# Side chains at the interface of a minibinder and SigK

The target was the RNA polymerase sigma factor SigK from Corynebacterium.

Target sequence: MDLSSEELLVQVATGDKRAFGELYDRLASRVMGICMQVLRNRAIAEEITQEVFVEIWRTAPMFSPERGSAQGWVLRLARSRAIDKLRSRMAALARDERTTMLEQLTRYIDVEEDAITSVEGEHLRAAVNDIGEPHRTAIMLTYFGGLTQQQLADHLGIPLGTAKTRVRDGLKKLKSALHVTNKKEAR

Starting minibinder: DDDDREEVLQRIFDQGLARLIRFLMDFDDDFDDFDDDDDVYDKLEDLAVDFLTDFLEFLERRRR

Structure prediction before any mutation:
């Protein structure tokens, strides 16, 4: 085992099947681990692990050792593909229920009492309501609704940069609202 | 029945919100570097993944 993973990946880029097999032997369990963390389903994680290595074979020429480690490059790809799969499964299962999911999410946030008896739960939902629109919707659709920022932009008919700003600013507002509330209760 | 399903869904939403809030309260005081910090975005995505997985399991159990 004298070649680095970087050197193996460079050889994979030239079509070296032996280097590909050795790279697989080194990294497959780590790729599988990332996929299991995201997907929590062994059969699907195995499927995505295989797809990741197929993509490594195709895209190895794009790897540059000067820009980072081969392991880092591979594991970022693995995480990205596992999350793509999770979101695709979510979107496919909720296709007919996208409207229903948005309605249920809105009802959850707008409920002021009765559905949750915990004072903590009411406190947290009040903080989400306090951040206001359009930031509240951005948080709801991305974090709870599973939309990517591009999907949020498409759903609302706004530029991607605007969608990103709404999410970021919404999280900042949420933290500020929670900070004030926690200080009052702590006092 | 419908009451039980709504209660489970409420608990999933509460857990997802609690995870987000715990992260935000544990995060450094300033979000000013938020736009350029890929590690923050990765952590937020991890939390959203936990919620989405719980929600997906909820949908699959009730639809099957």

Nothing was measured at the bench: all structures and effects on binding were computed.

## Helix 2 and the connecting loop

With tryptophan in place of the binder's Phe51 and lysine in place of its Arg63, recognition of the target was predicted to deteriorate. Both rings at position 51 lay against the target's Phe144, and neither residue at 63 made a lasting contact. The larger indole may have fitted less well, though the contacts showed no clear cause.

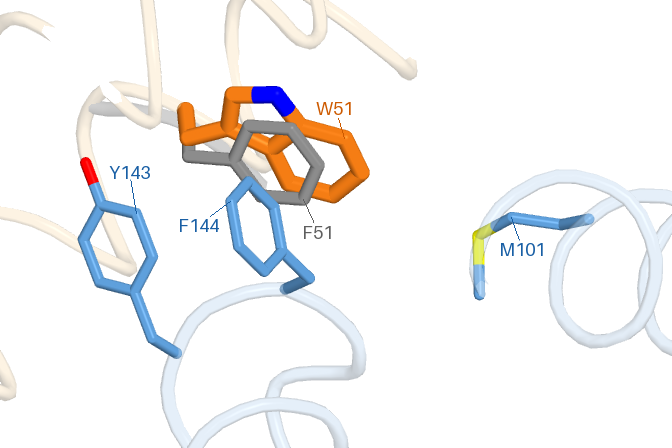
Tryptophan (orange) in place of Phe51 (gray), with the target's Met101, Tyr143 and Phe144 in blue. These views use one predicted model apiece and draw its polar contacts as dashes; only those that persist from model to model count as bonds in the text.

Relative to the running best, still the starting design, glutamine in place of Phe31 and tyrosine in place of Leu52 gave an equivalent predicted binder. Gln31 lost the old ring's packing on the target's Leu171 and Lys172. Tyr52 kept leucine's contacts and added a hydrogen bond to the target's backbone at Thr142. Loss and gain may have cancelled, and neither swap was kept.

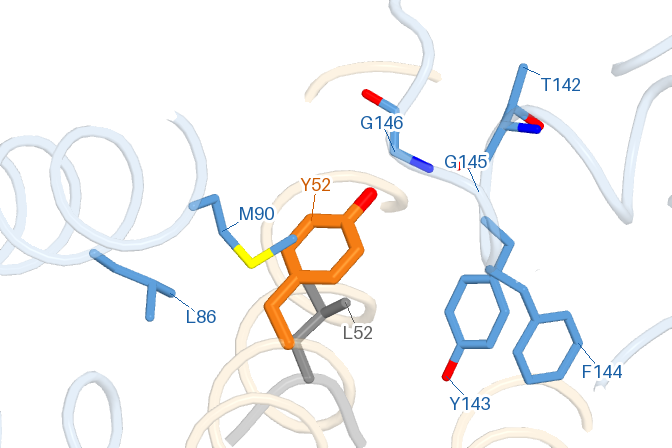
Tyrosine in place of Leu52, near the target's Leu86, Met90, Thr142 and Gly146.

For the mutant carrying histidine in place of Phe27 and glutamate in place of Asp28, modelled association was on par with the running best. A backbone hydrogen bond to the target's Lys175 simply moved from binder position 27 to 28, suggesting that these loop side chains mattered little. The running best stood.

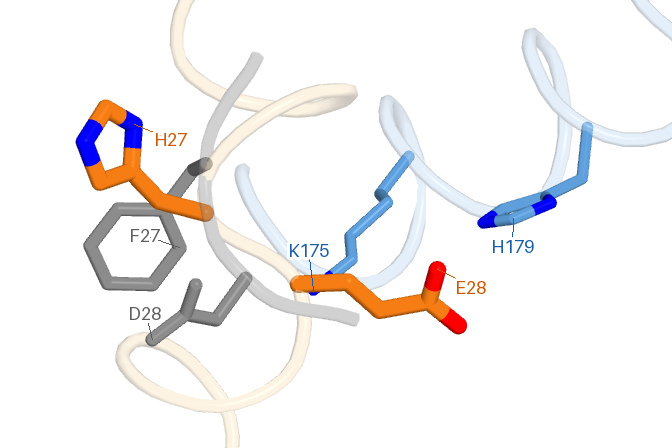
Histidine in place of Phe27 and glutamate in place of Asp28, with the target's Lys175 and His179.

Predicted affinity with asparagine in place of Asp50 and isoleucine in place of Leu59 turned out essentially unchanged. The neutral amide gave up a salt bridge to the target's Arg40, perhaps cheaply because the binder's Asp54 also paired with that arginine. Either residue at 59 only grazed the target's Glu97. Neither swap was retained.

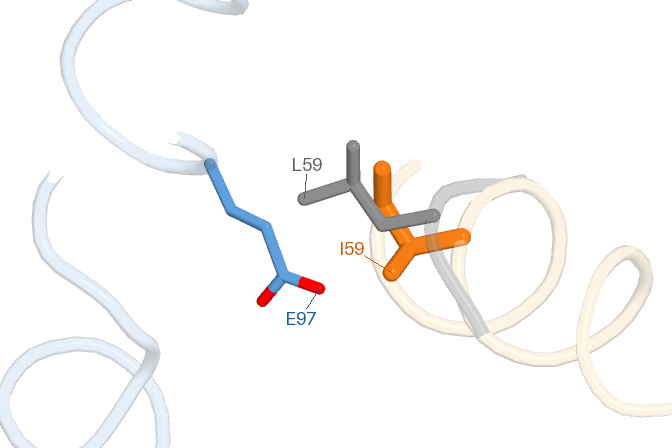
Isoleucine in place of Leu59, beside the target's Glu97.

## The contact faces of the two helices

With alanine in place of Phe13 and arginine in place of Phe55, recognition was predicted to deteriorate sharply. Phe13 had rested on the target's Leu105 and Tyr108, and Phe55 on its Met90 and Met101. The mutant could not be placed reliably on SigK. Removing one ring and putting a charge where the other had been probably disrupted hydrophobic packing, though the two effects could not be separated.

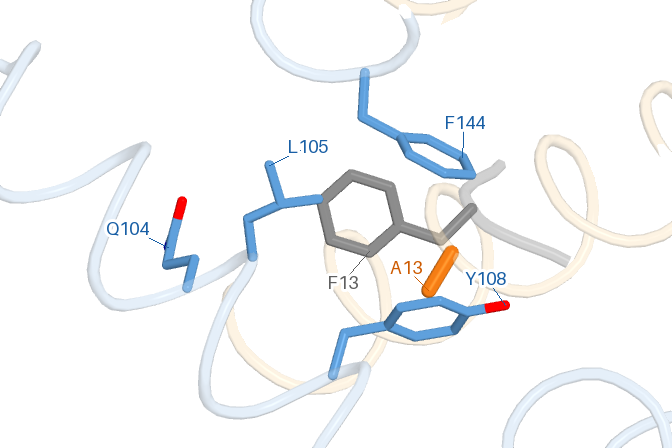
Alanine in place of Phe13, overlaid on the earlier design's pose, with the target's Leu105 and Tyr108.

Relative to the running best, proline in place of Ile21 and glutamate in place of Arg64 made a comparable binder in the predictions. Pro21 kept isoleucine's contact with the target's Leu124 but lost its Leu178, while position 64 stayed disengaged. Proline usually strains a helix, but new contacts, including the binder's Phe23 on the target's Leu171, may have compensated. The starting design remained the running best.

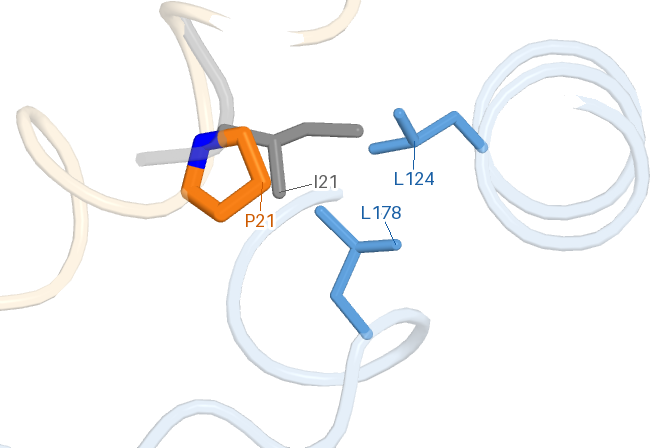
Proline in place of Ile21, with the target's Leu124 and Leu178.

For the mutant carrying tryptophan in place of Gln10, predicted association was favored over the running best. Glutamine, in helix 1, had touched only the target's Tyr108, whereas the indole spread across its Arg107, Tyr108 and Val111. A broad ring can cover aromatic and aliphatic surfaces, including the stem of an arginine, which probably explained the gain. Trp10 was carried forward.

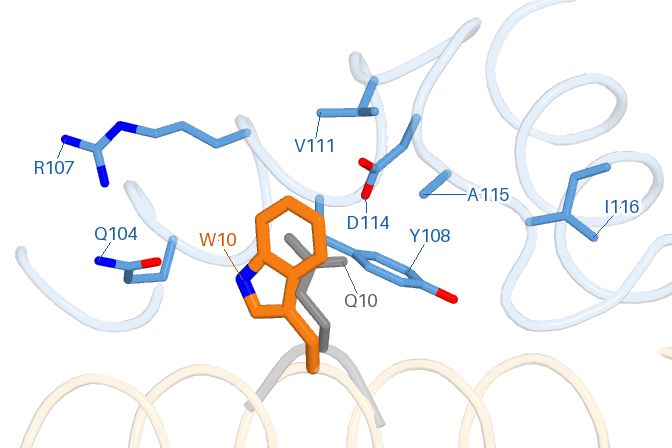
Tryptophan in place of Gln10, among the target's Arg107, Tyr108 and Val111.

Computed affinity with serine in place of Thr53 and alanine in place of Glu57 turned out about the same. Serine, also bearing a hydroxyl, preserved the hydrogen bond to the target's backbone at Val38. Alanine dropped a salt bridge to the target's Arg40, again suggesting that an individual pairing there was dispensable. The swaps were set aside.

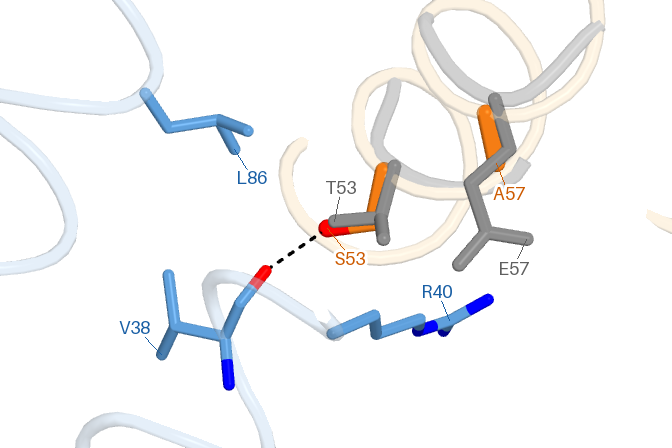
Serine in place of Thr53 and alanine in place of Glu57, with the target's Val38, Arg40 and Leu86.

With valine in place of Asp14 and tryptophan in place of Glu60, recognition was expected to deteriorate greatly. Asp14 had hydrogen-bonded to the target's Tyr108 and paired with its Arg125, while Glu60 had paired with the target's Arg89. No dependable binding arrangement emerged for the mutant. Uncharged side chains could not replace those salt bridges, a plausible cause, but either swap might have dominated.

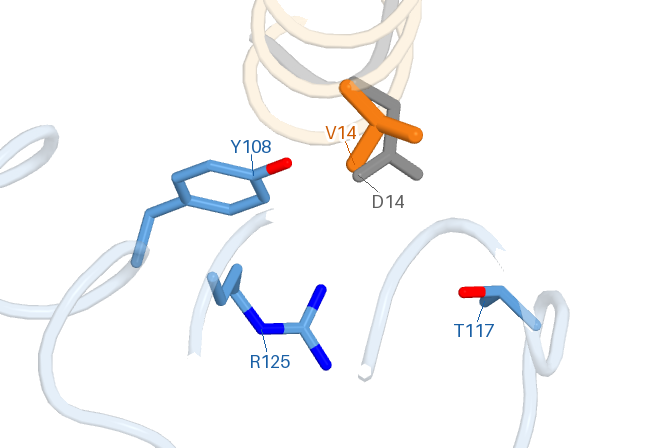
Valine in place of Asp14, overlaid on the earlier design's pose, with the target's Tyr108, Thr117 and Arg125.

## Along the target's C-terminal helix

Relative to the running best, lysine in place of Leu24 made a far poorer predicted binder. Leucine had nestled against the target's Leu171 and Leu174, and with lysine the binder's position became uncertain. The likely reason was the cost of pushing a charged amine into a nonpolar patch, away from water.

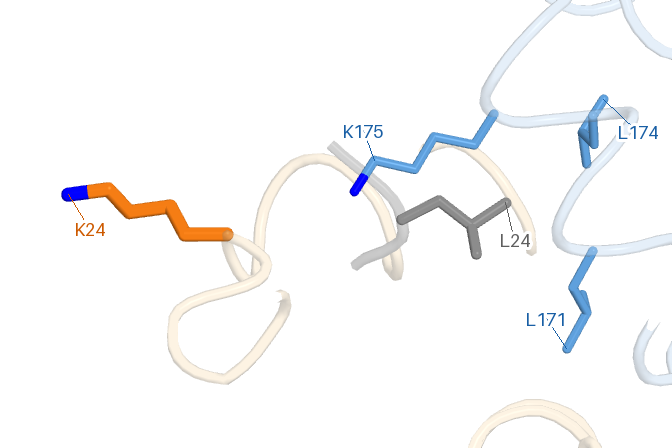
Lysine in place of Leu24, overlaid on the earlier design's pose, with the target's Leu171, Leu174 and Lys175.

For the mutant carrying phenylalanine in place of Asp37 and isoleucine in place of Ala48, modelled association was favored over the running best. Position 37 traded a salt bridge with the target's Arg168 for packing across its Val167, Arg168 and Leu171. Ile48 lay on the target's Tyr143, as alanine had. The wider nonpolar coverage was a plausible explanation, although neither swap was tested alone. Both joined Trp10 in the running best.

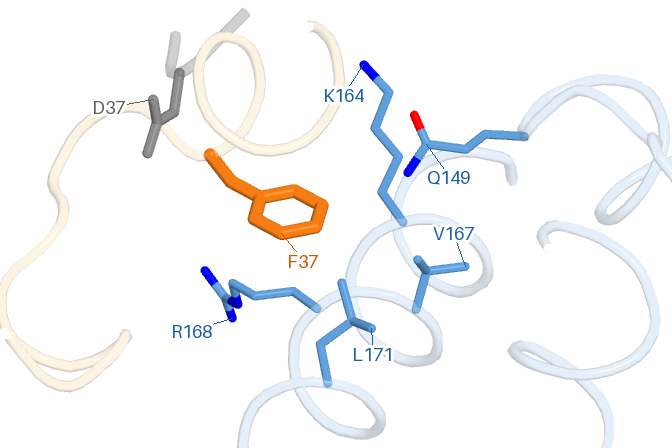
Phenylalanine in place of Asp37, with the target's Val167, Arg168 and Leu171.

Predicted affinity with phenylalanine in place of Leu17 and tyrosine in place of Leu24 turned out much lower. Phe17 reached the target's Ile109 but lost its Arg125 and Val128. Tyr24 added a hydrogen bond to the target's backbone and reached its Leu178, which the binder's Met25 no longer touched. The bulkier rings may have shifted helix 1 out of a close fit that the new contacts could not make up for.

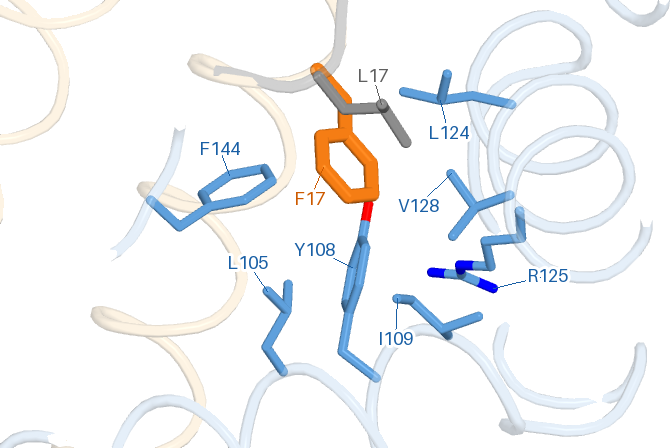
Phenylalanine in place of Leu17, among the target's Tyr108, Ile109, Leu124, Arg125, Val128 and Phe144.

With glutamate in place of Asp39, recognition was predicted to continue largely unaltered. Neither acid engaged the target consistently, so an extra methylene with the same charge presumably had little to affect. Asp39 stayed.

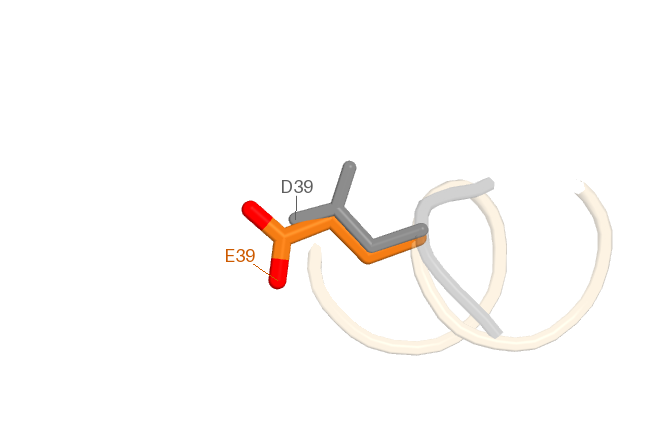
Glutamate in place of Asp39, with no target residue near enough to draw.

## Around the target's Tyr143 and Phe144

Relative to the running best, arginine in place of Gly16 made a poorer binder by prediction. The backbone hydrogen bond to the target's Tyr143 survived, and arginine added packing on that residue. Since no contact was lost, the cause was uncertain, but a long, charged side chain may have crowded a spot where glycine allowed close approach.

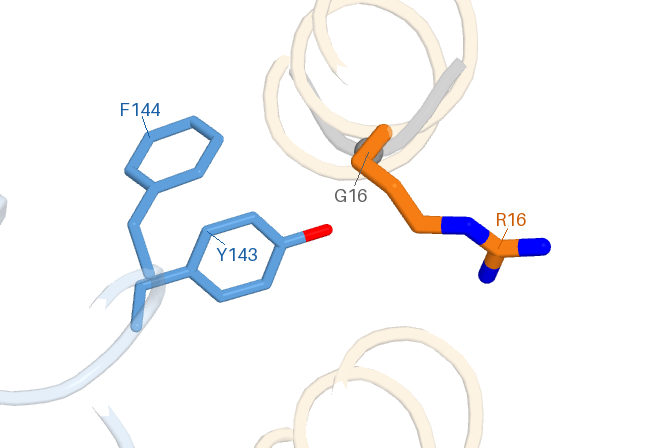
Arginine in place of Gly16, beside the target's Tyr143 and Phe144.

For the mutant carrying aspartate in place of Glu6 and phenylalanine in place of Leu52, computed association was disfavored relative to the running best. The shorter acid lost its salt bridge to the target's Arg107 and met the target's Gln104 instead. Phe52 kept leucine's partners on the target, Leu86, Met90 and Gly146. Tyrosine had been tolerated at 52 in another pairing, so the lost bridge was a reasonable suspect, though the ring could not be cleared.

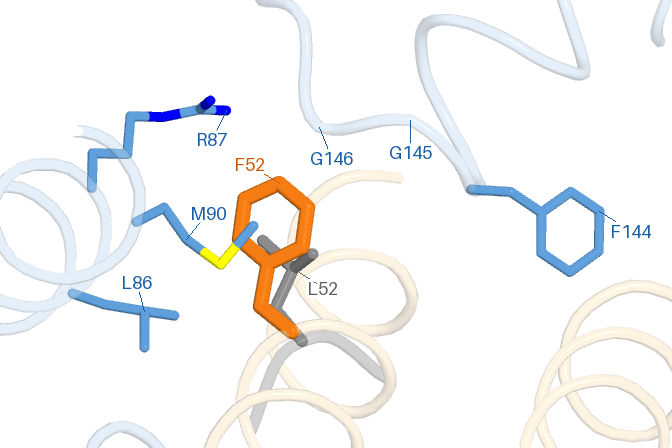
Phenylalanine in place of Leu52, with the target's Leu86, Met90 and Gly146.

Predicted affinity with valine in place of Leu44 and serine in place of Ile48 turned out higher. Both smaller residues stayed against the target's Tyr143. Ser48 added a hydrogen bond to that residue's backbone, and Val44 also touched the target's Leu171. Less bulk and a well-placed hydroxyl may together have improved the fit. Both swaps entered the running best.

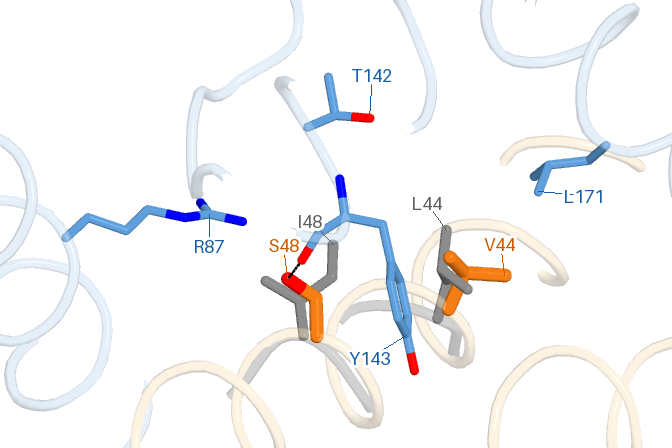
Valine in place of Leu44 and serine in place of Ile48, with the target's Thr142, Tyr143 and Leu171.

With glutamine in place of both Gly16 and Glu45, recognition was predicted to deteriorate severely. Gln16 added a hydrogen bond to the target's backbone and packed against its Tyr143 and Phe144, while Gln45 lost the salt bridge to the target's Arg87. Crowding at binder position 16 would fit the earlier arginine result, but the lost charge could also have contributed.

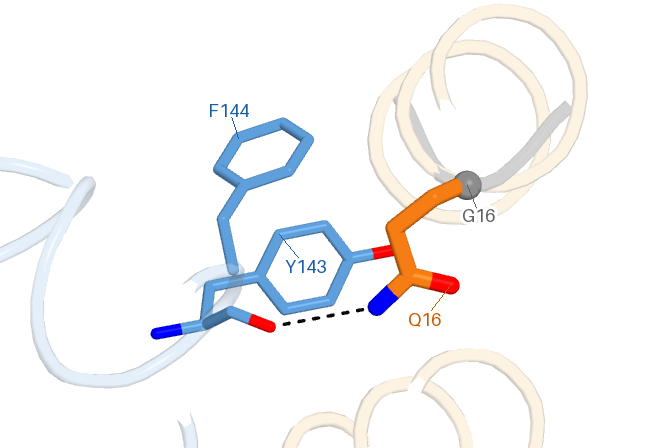
Glutamine in place of Gly16, beside the target's Tyr143 and Phe144.

## The interface as a whole

The best design overall carried Trp10, Phe37, Val44 and Ser48. It was predicted to bind far better than the starting design, and its interface was modelled with confidence.

Final sequence: DDDDREEVLWRIFDQGLARLIRFLMDFDDDFDDFDDFDDVYDKVEDLSVDFLTDFLEFLERRRR

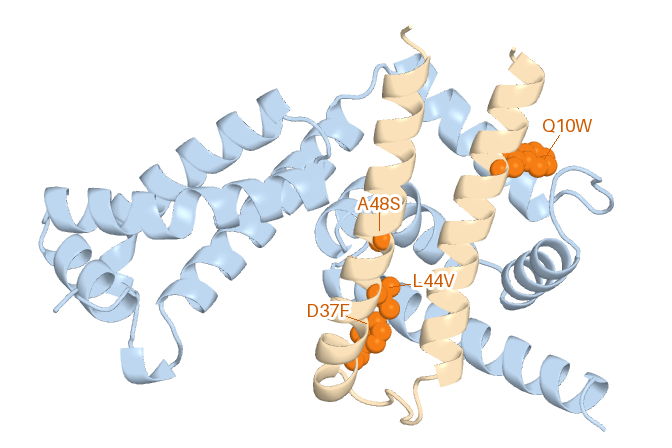
The final complex, with the target pale blue, the binder pale orange and side chains that differ from the start as orange spheres.

The predictions favored a binder with a broad hydrophobic face. Tryptophan at 10 covered the surface around the target's Tyr108 and was the only gain traced to a single swap. Phenylalanines at 13, 37 and 55 and leucines at 17 and 24 appeared to carry much of the remaining packing. Near the target's Tyr143, the favored binder residues were small: glycine at 16, and valine at 44 together with a hydrogen-bonding serine at 48.

The predictions also favored keeping the acids at binder positions 6, 14, 45 and 60, near target arginines, although that evidence came from paired swaps. Individual salt bridges to the target's Arg40 seemed to matter less. The changes to avoid were a charge at 24, a long side chain at 16, and the joint loss of the rings at 13 and 55. Larger aromatics at 17, 24 and 51 also appeared only in mutants with weaker predicted binding, even when they made new contacts.